# Nanobody design against an Acetobacteraceae TfoX N-terminal domain-containing protein

Target sequence: MRQPDRLADLVVELLDPLGPVSARRMFGGVGLFHRGLMFGLIVRDELFLKAGAANLAAFEAAGEAAFSYETRTGTHTLRSYWRCPPDLLDDGETFRDWARKAIEAATEASRAKPKAPRRRATGP

Starting nanobody, numbered sequentially like the target: QVQLVESGGGLVQPRGSLRLSCAASGFTSPIYMMSWYRQAPGKEREMVSTILIANDGTNYSDSVKGRFTISRDNAKNTVYLHMNSLKPEDTAVYYCNAIAGYLEPWGQGTQVTVSS

Computed backbone of the complex, before any changes:
Amino acid sequence: MRQPDRLADLVVELLDPLGPVSARRMFGGVGLFHRGLMFGLIVRDELFLKAGAANLAAFEAAGEAAFSYETRTGTHTLRSYWRCPPDLLDDGETFRDWARKAIEAATEASRAKPKAPRRRATGP
Amino acid sequence: QVQLVESGGGLVQPRGSLRLSCAASGFTSPIYMMSWYRQAPGKEREMVSTILIANDGTNYSDSVKGRFTISRDNAKNTVYLHMNSLKPEDTAVYYCNAIAGYLEPWGQGTQVTVSS
């Protein structure tokens, strides 16, 4: 039952050269954060990395799939997180390259603007 | 269009309470996770609390555990952050974030100021 914690520890160790990466337990899994933004998710011993326009093709080429989960309304897919090929964990340099791109995807997503933040606190 | 709108921020005295709201609209995919983050001047944005929509699982940063509670209203697609025992260190802009389908939108933020 502690497989996600063990995998999280390994991932944090492998990613040490990228700077501060932290793992945070969440119900159902572990979130991986770099500079405050989530870029990875560990669920049931599988690692999923944030995918954006620049790195999505690599997951598809590796034959991996987007994260799927069950709700009362059926099976849903979270297409912003894709399974990291598990054998990459044996190749630290390649794994770090994939993680770096996931971190970049998370940063890009945090900058996608719905609207410029504005102070419209006029009150009632 | 996809939108998250925060409200409920303000000025409060230490040990006071506030309730923040984040109303989600325009989503065509089910929301997987909604989170509150905060950012103080000169600091990195940090996760405060998160809720997994599928099972209502919650998580809190150590700095707010026991003082803050995240909850949701499924009928209104709204998430709340109930903040109690507020400290000057909680002063920040609080942002709502959602992860759904291809999207990870952020709200505009709401200012919380706890006087010293």
């Amino acid at each position: 039952m502690r497989q996600p914690d063990r995998l999280a520890d390994l991932v944090v160790e492998l990613l040490d050269p990228l700077g501060p990466v932290s793992a945070r337990r969440m119900f159902g899994g572990v979130g991986l954060f770099h500079r405050g933004l989530m870029f990875g998710l560990i669920v049931r011993d599988e690692l999923f990395l944030k995918a954006g326009a620049a790195n999505l093709a690599a997951f598809e080429a590796a034959g991996e799939a987007a994260f799927s989960y069950e709700t009362r309304t059926g099976t849903h897919t979270l297409r912003s997180y894709w399974r990291c090929p598990p054998d990459l964990l044996d190749d630290g340099e390649t794994f770090r390259d994939w993680a770096r791109k996931a971190i970049e995807a998370a940063t890009e997503a945090s900058r996608a603007k719905p609207k410029a933040p504005r102070r419209r606190a006029t009150g009632p | 269009q996809v939108q998250l709108v925060e409200s409920g921020g303000g000025l409060v005295q230490p040990r006071g309470s506030l309730r923040l709201s984040c109303a989600a609209s325009g989503f065509t995919s089910p929301i997987y996770m909604m989170s509150w983050y905060r950012q103080a001047p000169g600091k990195e944005r940090e996760m405060v609390s998160t809720i997994l929509i599928a099972n209502d699982g919650t998580n809190y940063s150590d700095s707010v555990k026991g003082r803050f509670t995240i909850s949701r209203d499924n009928a209104k697609n709204t998430v709340y952050l109930h903040m109690n025992s507020l400290k000057p260190e909680d002063t920040a802009v609080y942002y709502c974030n959602a992860i759904a389908g291809y999207l990870e939108p952020w709200g505009q933020g709401t200012q919380v100021t706890v006087s010293s």

All structures here are computed, and every outcome reflects a predicted interface rather than a measured affinity.

## L52Y + N59L + I99T + Y102I

With these four changes, predicted affinity falls sharply. In the starting design, our initial template, CDR2 residues L52 and N59 touch the target's F27 and hydrogen-bond to its R25 backbone, respectively. In CDR3, I99 rests on target L78 and Y81, and Y102 hydrogen-bonds to R79. Leucine and isoleucine side chains cannot make those bonds, but the variant has no reliable pose from which to assign blame.

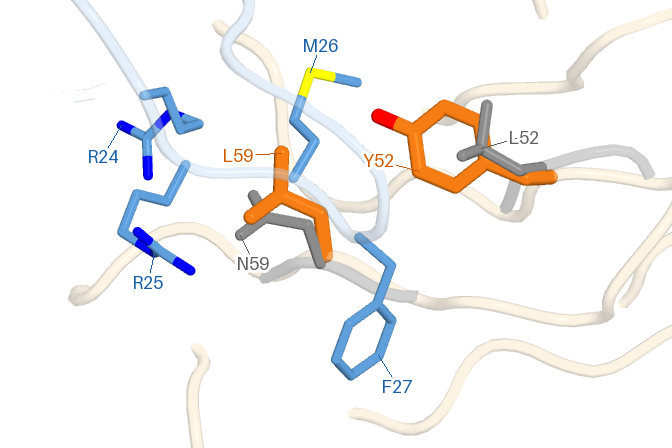
N59L and L52Y near target R24 through F27, with the variant laid onto the earlier pose, old side chains gray, new ones orange and target residues blue. These views use one predicted model apiece and draw its polar contacts as dashes; the discussion ignores those that don't recur across predictions.

## Y32L + T58I

This pair is much less likely to bind, by the model. Y32 in CDR1 lies against the target's F67, Y69 and L78, while T58 in CDR2 only grazes F27. The variant does not dock convincingly, possibly because leucine lacks the broad ring face that suits this aromatic patch.

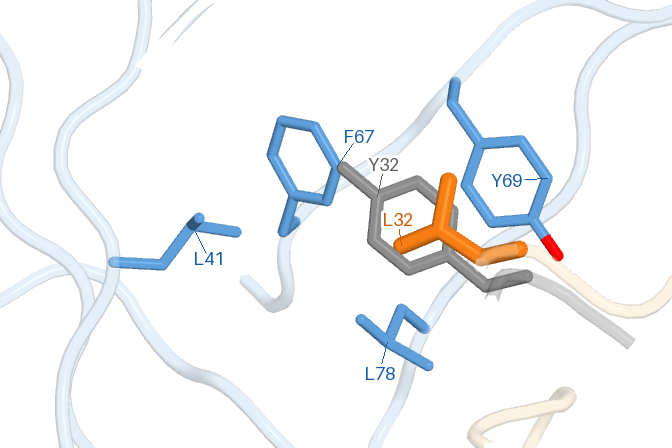
Y32L with target L41, F67, Y69 and L78.

## L52F + A54Q

These CDR2 changes are predicted to be harmless but no help, so the template stays. F52 keeps leucine's contact with target F27 and adds M26. Q54 reaches target Y69, where alanine only brushed T71. Elsewhere, binder M47 leaves target R24 and G101 loses a hydrogen bond to target S80, which may offset the gains.

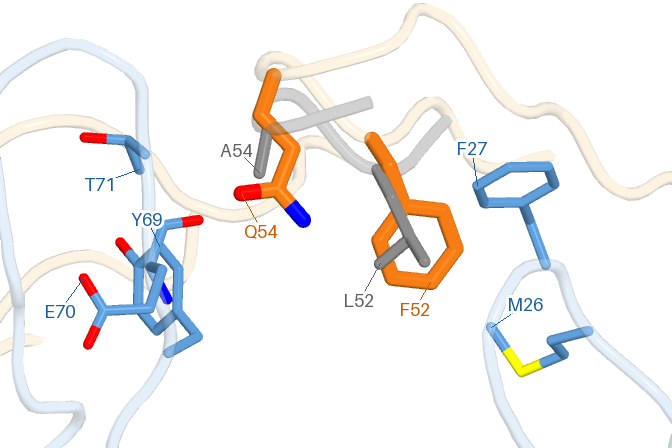
A54Q and L52F with target M26, F27, Y69, E70 and T71.

## N59R + G101K

The variant badly underperforms in silico. It replaces both the asparagine bonded to the target's R25 backbone and the CDR3 glycine whose backbone pairs with target R79 and S80. No dependable pose emerges, though new positive charges beside these arginine-bearing segments plausibly cause repulsion.

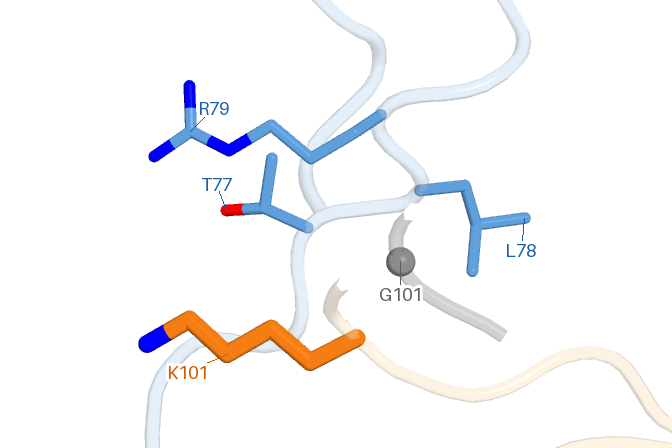
G101K beside target T77, L78 and R79.

## Y32F + L52E

Predicted affinity rises, and this variant becomes the template. F32 keeps the target's F67, Y69 and L78 and adds F27, suggesting that the tyrosine hydroxyl is dispensable. E52 still touches target F27, now also meets M26, and hydrogen-bonds to the F27 backbone. The binder's framework gains contacts with target G36 and L37, while CDR3 loses those with S80 and Y81. Either change could account for the benefit.

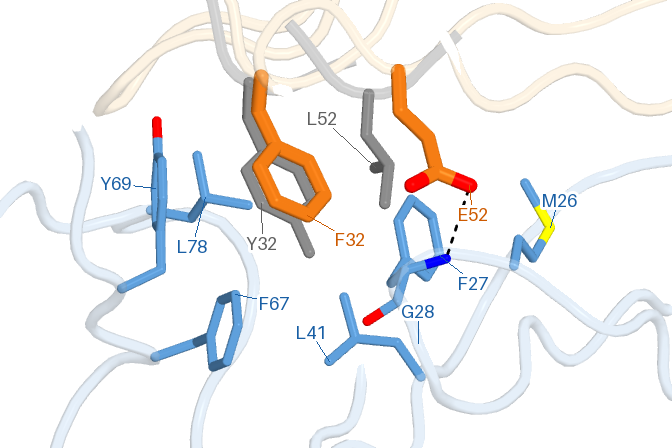
Y32F and L52E with target M26, F27, G28, L41, F67, Y69 and L78.

## M33F + G57E

Together these changes are expected to hurt greatly. In the template, M33 of CDR1 nestles among the target's M26, F27 and M38, and G57 of CDR2 has no stable contact. The model cannot place the variant with confidence, so contacts do not explain the loss. One possibility is that E57 sits poorly in a loop already carrying the acidic E52.

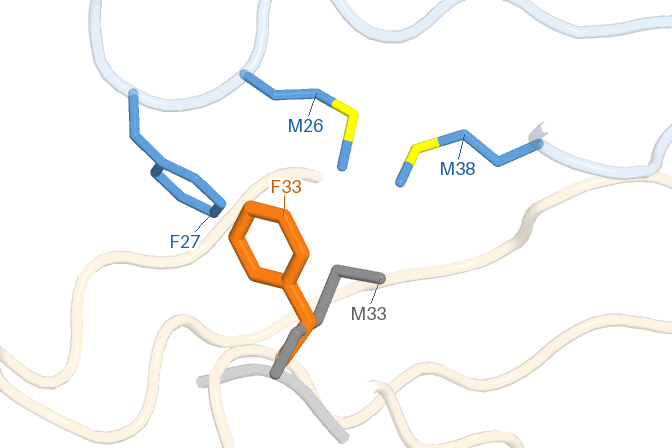
M33F with target M26, F27 and M38.

## N59R + I99S

This combination is predicted to be very harmful. The nanobody adopts a different pose, in which R59 has no lasting partner to replace asparagine's contacts with target R24 and R25. S99 merely skims target Y69 and T71, whereas isoleucine sat on L78. Losing a polar anchor and a hydrophobic one together may let the binder slip.

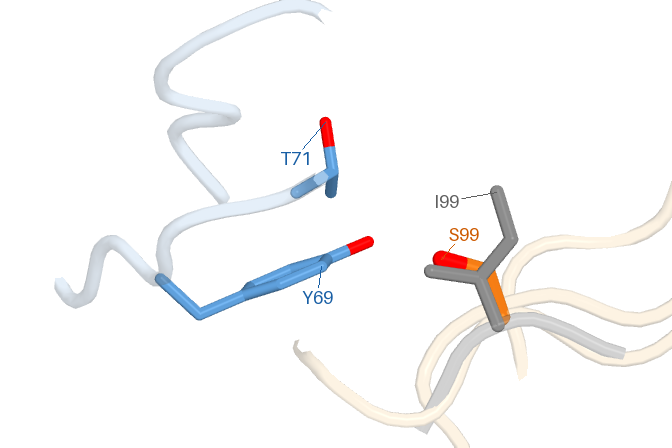
I99S near target Y69 and T71, with the old binder laid onto the new pose.

## E52D + G101A

Small as these changes are, predicted affinity falls steeply, and no credible complex results. Aspartate may be too short for the bond that E52 makes to the target's F27 backbone. Alanine could crowd or constrain the loop where G101 pairs with the backbone of target R79.

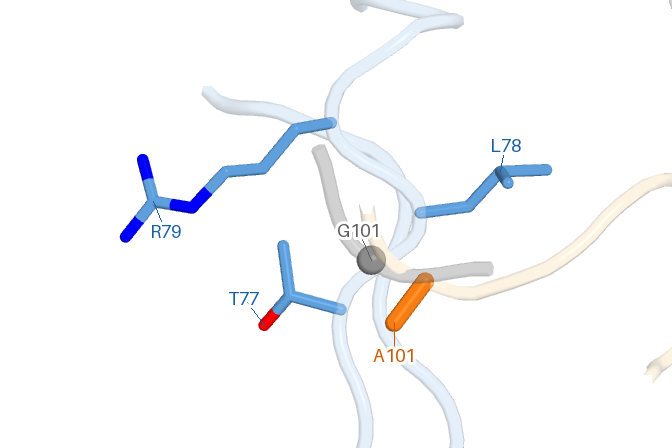
G101A beside target T77, L78 and R79.

## F32W + A100I

Enlarging both side chains leaves the nanobody far less likely to bind, by the model. F32 already touches the target's F27, F67, Y69 and L78, and A100 in CDR3 lies at the edge of L78. Crowding around that shared leucine is a reasonable guess, but the pose is too uncertain to show it.

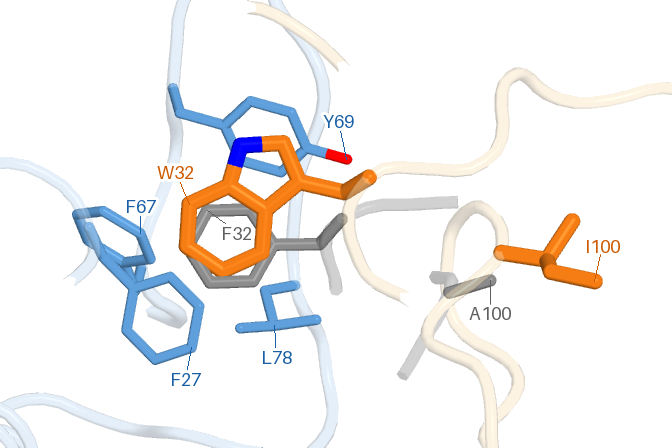
F32W and A100I with target F27, F67, Y69 and L78.

## E52W + A100V

Here the variant underperforms in silico by a wide margin. W52 spreads over target M26, G28, L41 and V43 but gives up F27 and its backbone bond. V100 loses even alanine's faint touch on target L78, and the backbone bonds from binder M47 to G36 and from G101 to R79 disappear. The added hydrophobic surface apparently fails to pay for these losses.

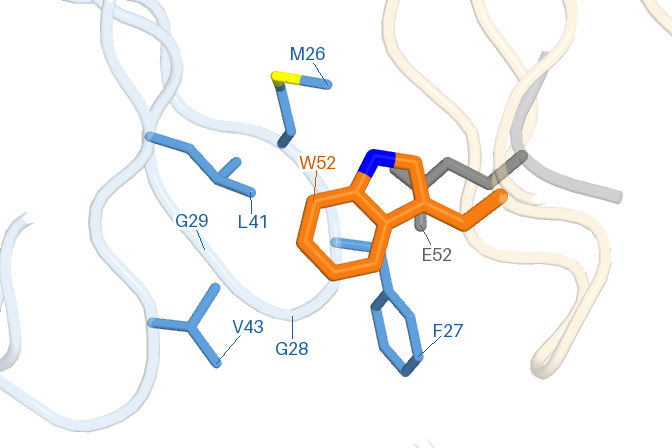
E52W with target M26, F27, G28, G29, L41 and V43.

## F32L + G101Y

These changes are expected to hurt severely. One removes the ring lying against the target's F27, F67 and Y69, and the other adds a ring where the binder's backbone meets target R79. As in the earlier variants with L32 or without G101, the model finds no trustworthy pose.

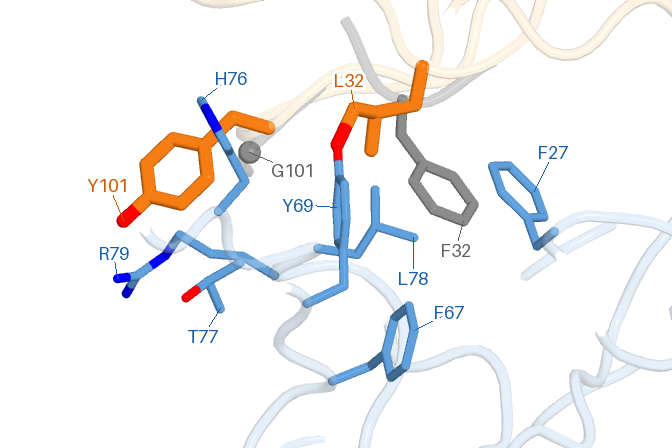
F32L and G101Y with target F27, F67, Y69 and H76 through R79.

## I31P + M33F + E52L + A54S

This variant outperforms the template in silico and replaces it. Binder F33 occupies methionine's place among target M26, F27 and M38, so the ring is acceptable in this setting. L52 returns, keeping target F27 while dropping M26 and the backbone bond. S54 gains a contact with target T71, and P31 lightly touches Y69 where isoleucine had no steady partner.

In the framework, M47 trades its bond to target G36 for one to R24, and R45 takes over from Y37 against target L37. Proline may also stiffen CDR1, but no single change can be credited.

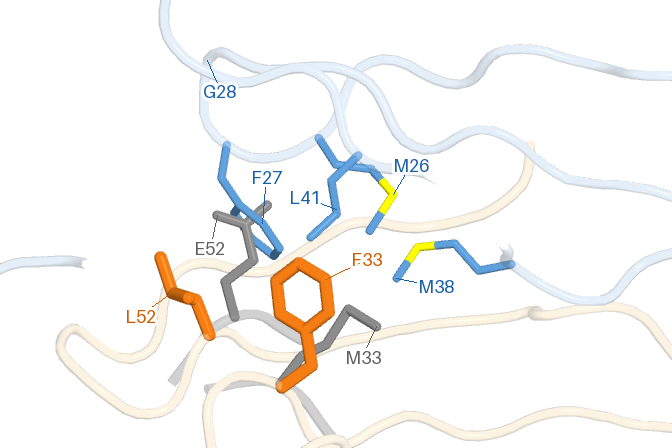
M33F and E52L with target M26, F27, G28, M38 and L41.

## T58S + I99D

Predicted affinity falls a long way. S58 loses threonine's marginal contact with target F27. D99 still touches target L78 and gains a hydrogen bond to S80, but lets go of Y81, and binder F33 separates from target F27. Burying a carboxylate in a hydrophobic site probably costs more than the new bond returns.

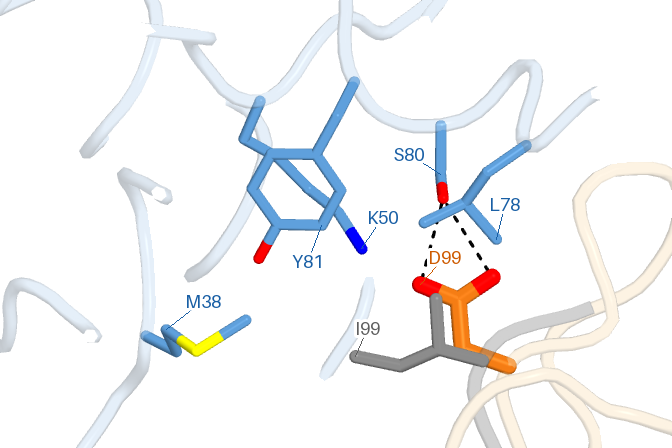
I99D with target M38, K50, L78, S80 and Y81.

## N59E + Y102D

Adding these two acids is predicted to be strongly harmful. D102 forms a salt bridge with target R79, against which tyrosine simply packed. E59 lies along target R25, M26 and F27 and bonds to the F27 backbone, but forfeits asparagine's hydrogen bonds to R24 and R25. Asparagine can both donate and accept such bonds, whereas glutamate only accepts, so matching the target's positive charge seems insufficient.

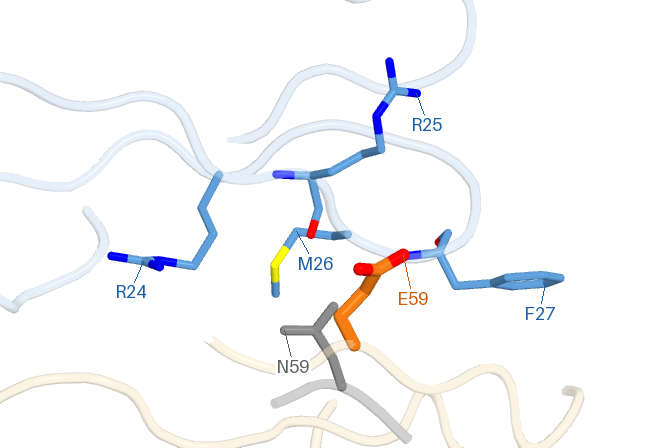
N59E with target R24, R25, M26 and F27.

## G57E + I99L

The variant is more likely to bind, by the model, and both changes enter the template. E57 rests against target F27, which glycine hardly reached. L99 keeps target L78 and Y81 and adds M38, perhaps because its branch lies farther from the backbone. In CDR1, S29 gains target H76 and P30 gains T71 and a backbone bond to Y69, although F32 leaves L78.

M33F and G57E, which failed together earlier, now coexist. The surrounding sequence evidently matters, possibly because E52 is gone.

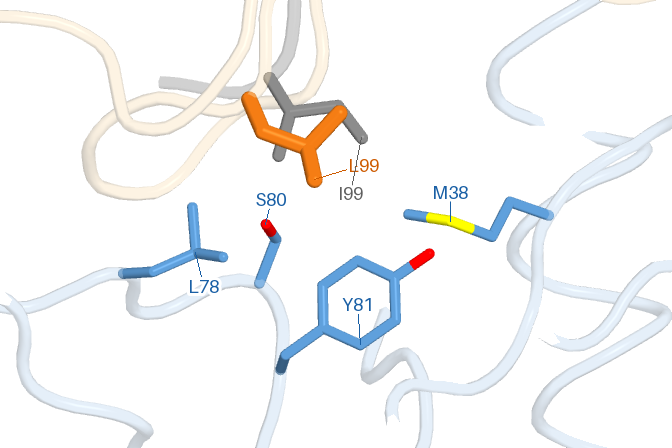
I99L with target M38, L78, S80 and Y81.

## T50I + E57D

These CDR2 changes are expected to hurt, though less drastically than the earlier setbacks. Binder I50 keeps threonine's contact with target F27 and adds M26, while D57 touches F27 as glutamate did. G101 loses its backbone pairing with target S80, but the local contacts offer no clear explanation.

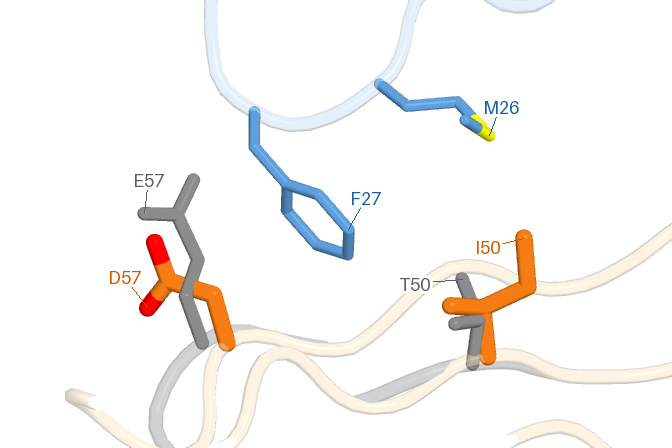
T50I and E57D with target M26 and F27.

## F32W + L52Y

With two larger aromatics, predicted affinity falls markedly. W32 retains the target's L41, F67 and Y69 and adds F27 and L78, while Y52 sits on F27 as leucine did. The backbone pairing between G101 and target S80 is lost. The extra bulk may strain the fit, although the contacts alone hardly account for so large a drop.

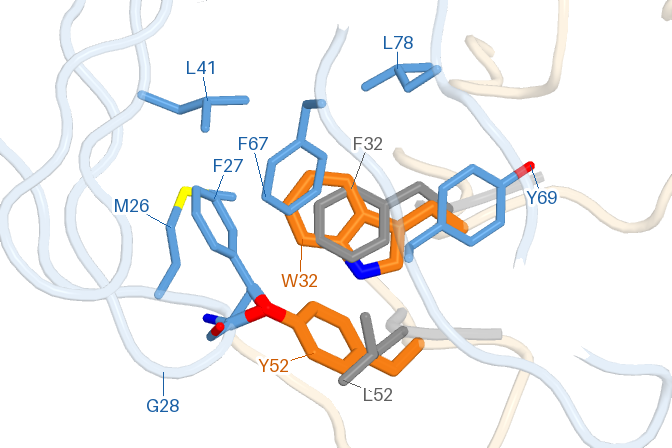
F32W and L52Y with target M26, F27, G28, L41, F67, Y69 and L78.

## F33M + L99F

This pair underperforms heavily in silico. Binder M33 holds target F27 and M38 but loses M26, and F99 meets the same M38, L78 and Y81 as leucine. In the framework, R45 leaves target L37 and M47 loses its bond to R24. A ring at 99 may push the binder slightly out of place, but its effect cannot be separated from the change at 33.

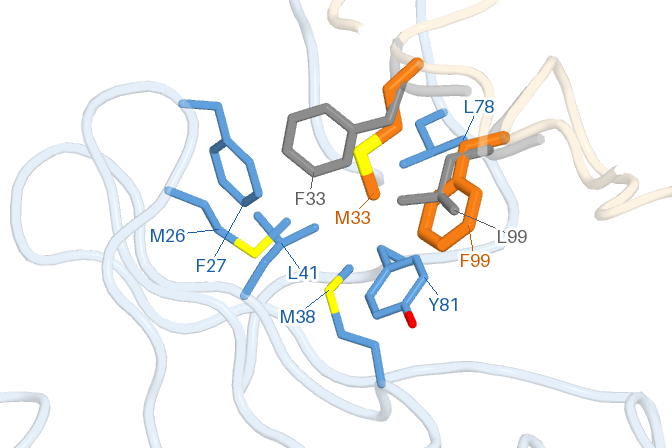
L99F and F33M with target M26, F27, M38, L41, L78 and Y81.

## The resulting design

The best design is the template left by G57E + I99L. It carries I31P + Y32F + M33F + A54S + G57E + I99L relative to the start, far outperforms it in silico, and has a confidently predicted interface.

Final sequence: QVQLVESGGGLVQPRGSLRLSCAASGFTSPPFFMSWYRQAPGKEREMVSTILISNDETNYSDSVKGRFTISRDNAKNTVYLHMNSLKPEDTAVYYCNALAGYLEPWGQGTQVTVSS

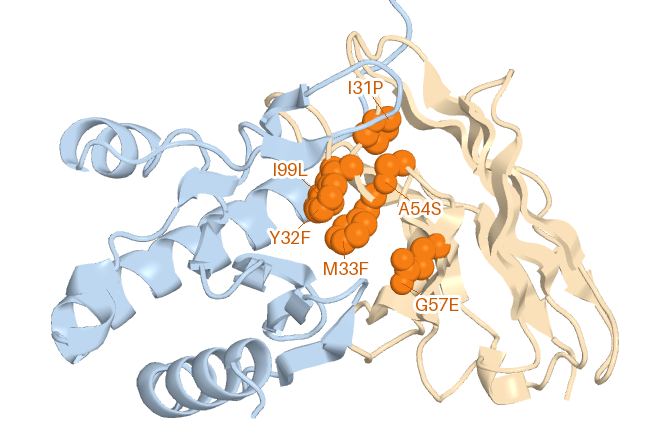
The whole final complex, with the target pale blue, the binder pale orange and side chains that differ from the start as orange spheres.

## What the predictions favor

The models favor close hydrophobic packing with moderately sized side chains. On the binder, that means phenylalanine at 32 against target L41, F67 and Y69, phenylalanine at 33 against M26, F27 and M38, and leucine at 99 against M38, L78 and Y81. Target F27 is a hub, also touched by binder T50, L52, E57 and N59. Position 52 has some latitude, accommodating leucine, phenylalanine or glutamate.

Polar anchors surround this core. The predictions favor keeping N59 for hydrogen bonds to target R24 and R25, and G101 for backbone pairing with R79 and S80. Binder E44 and E104 form salt bridges with target R35 and K50, and W106 covers L37 and S110, though none of these three was varied.

The changes to avoid are leucine or tryptophan at 32, tyrosine, tryptophan or aspartate at 52, polar or aromatic residues at 99, larger residues at 100, and replacements for N59 or G101. Each was tested alongside other changes, so these cautions are inferences. Extra contacts alone are a poor guide to predicted affinity, especially when they come at the expense of backbone hydrogen bonds.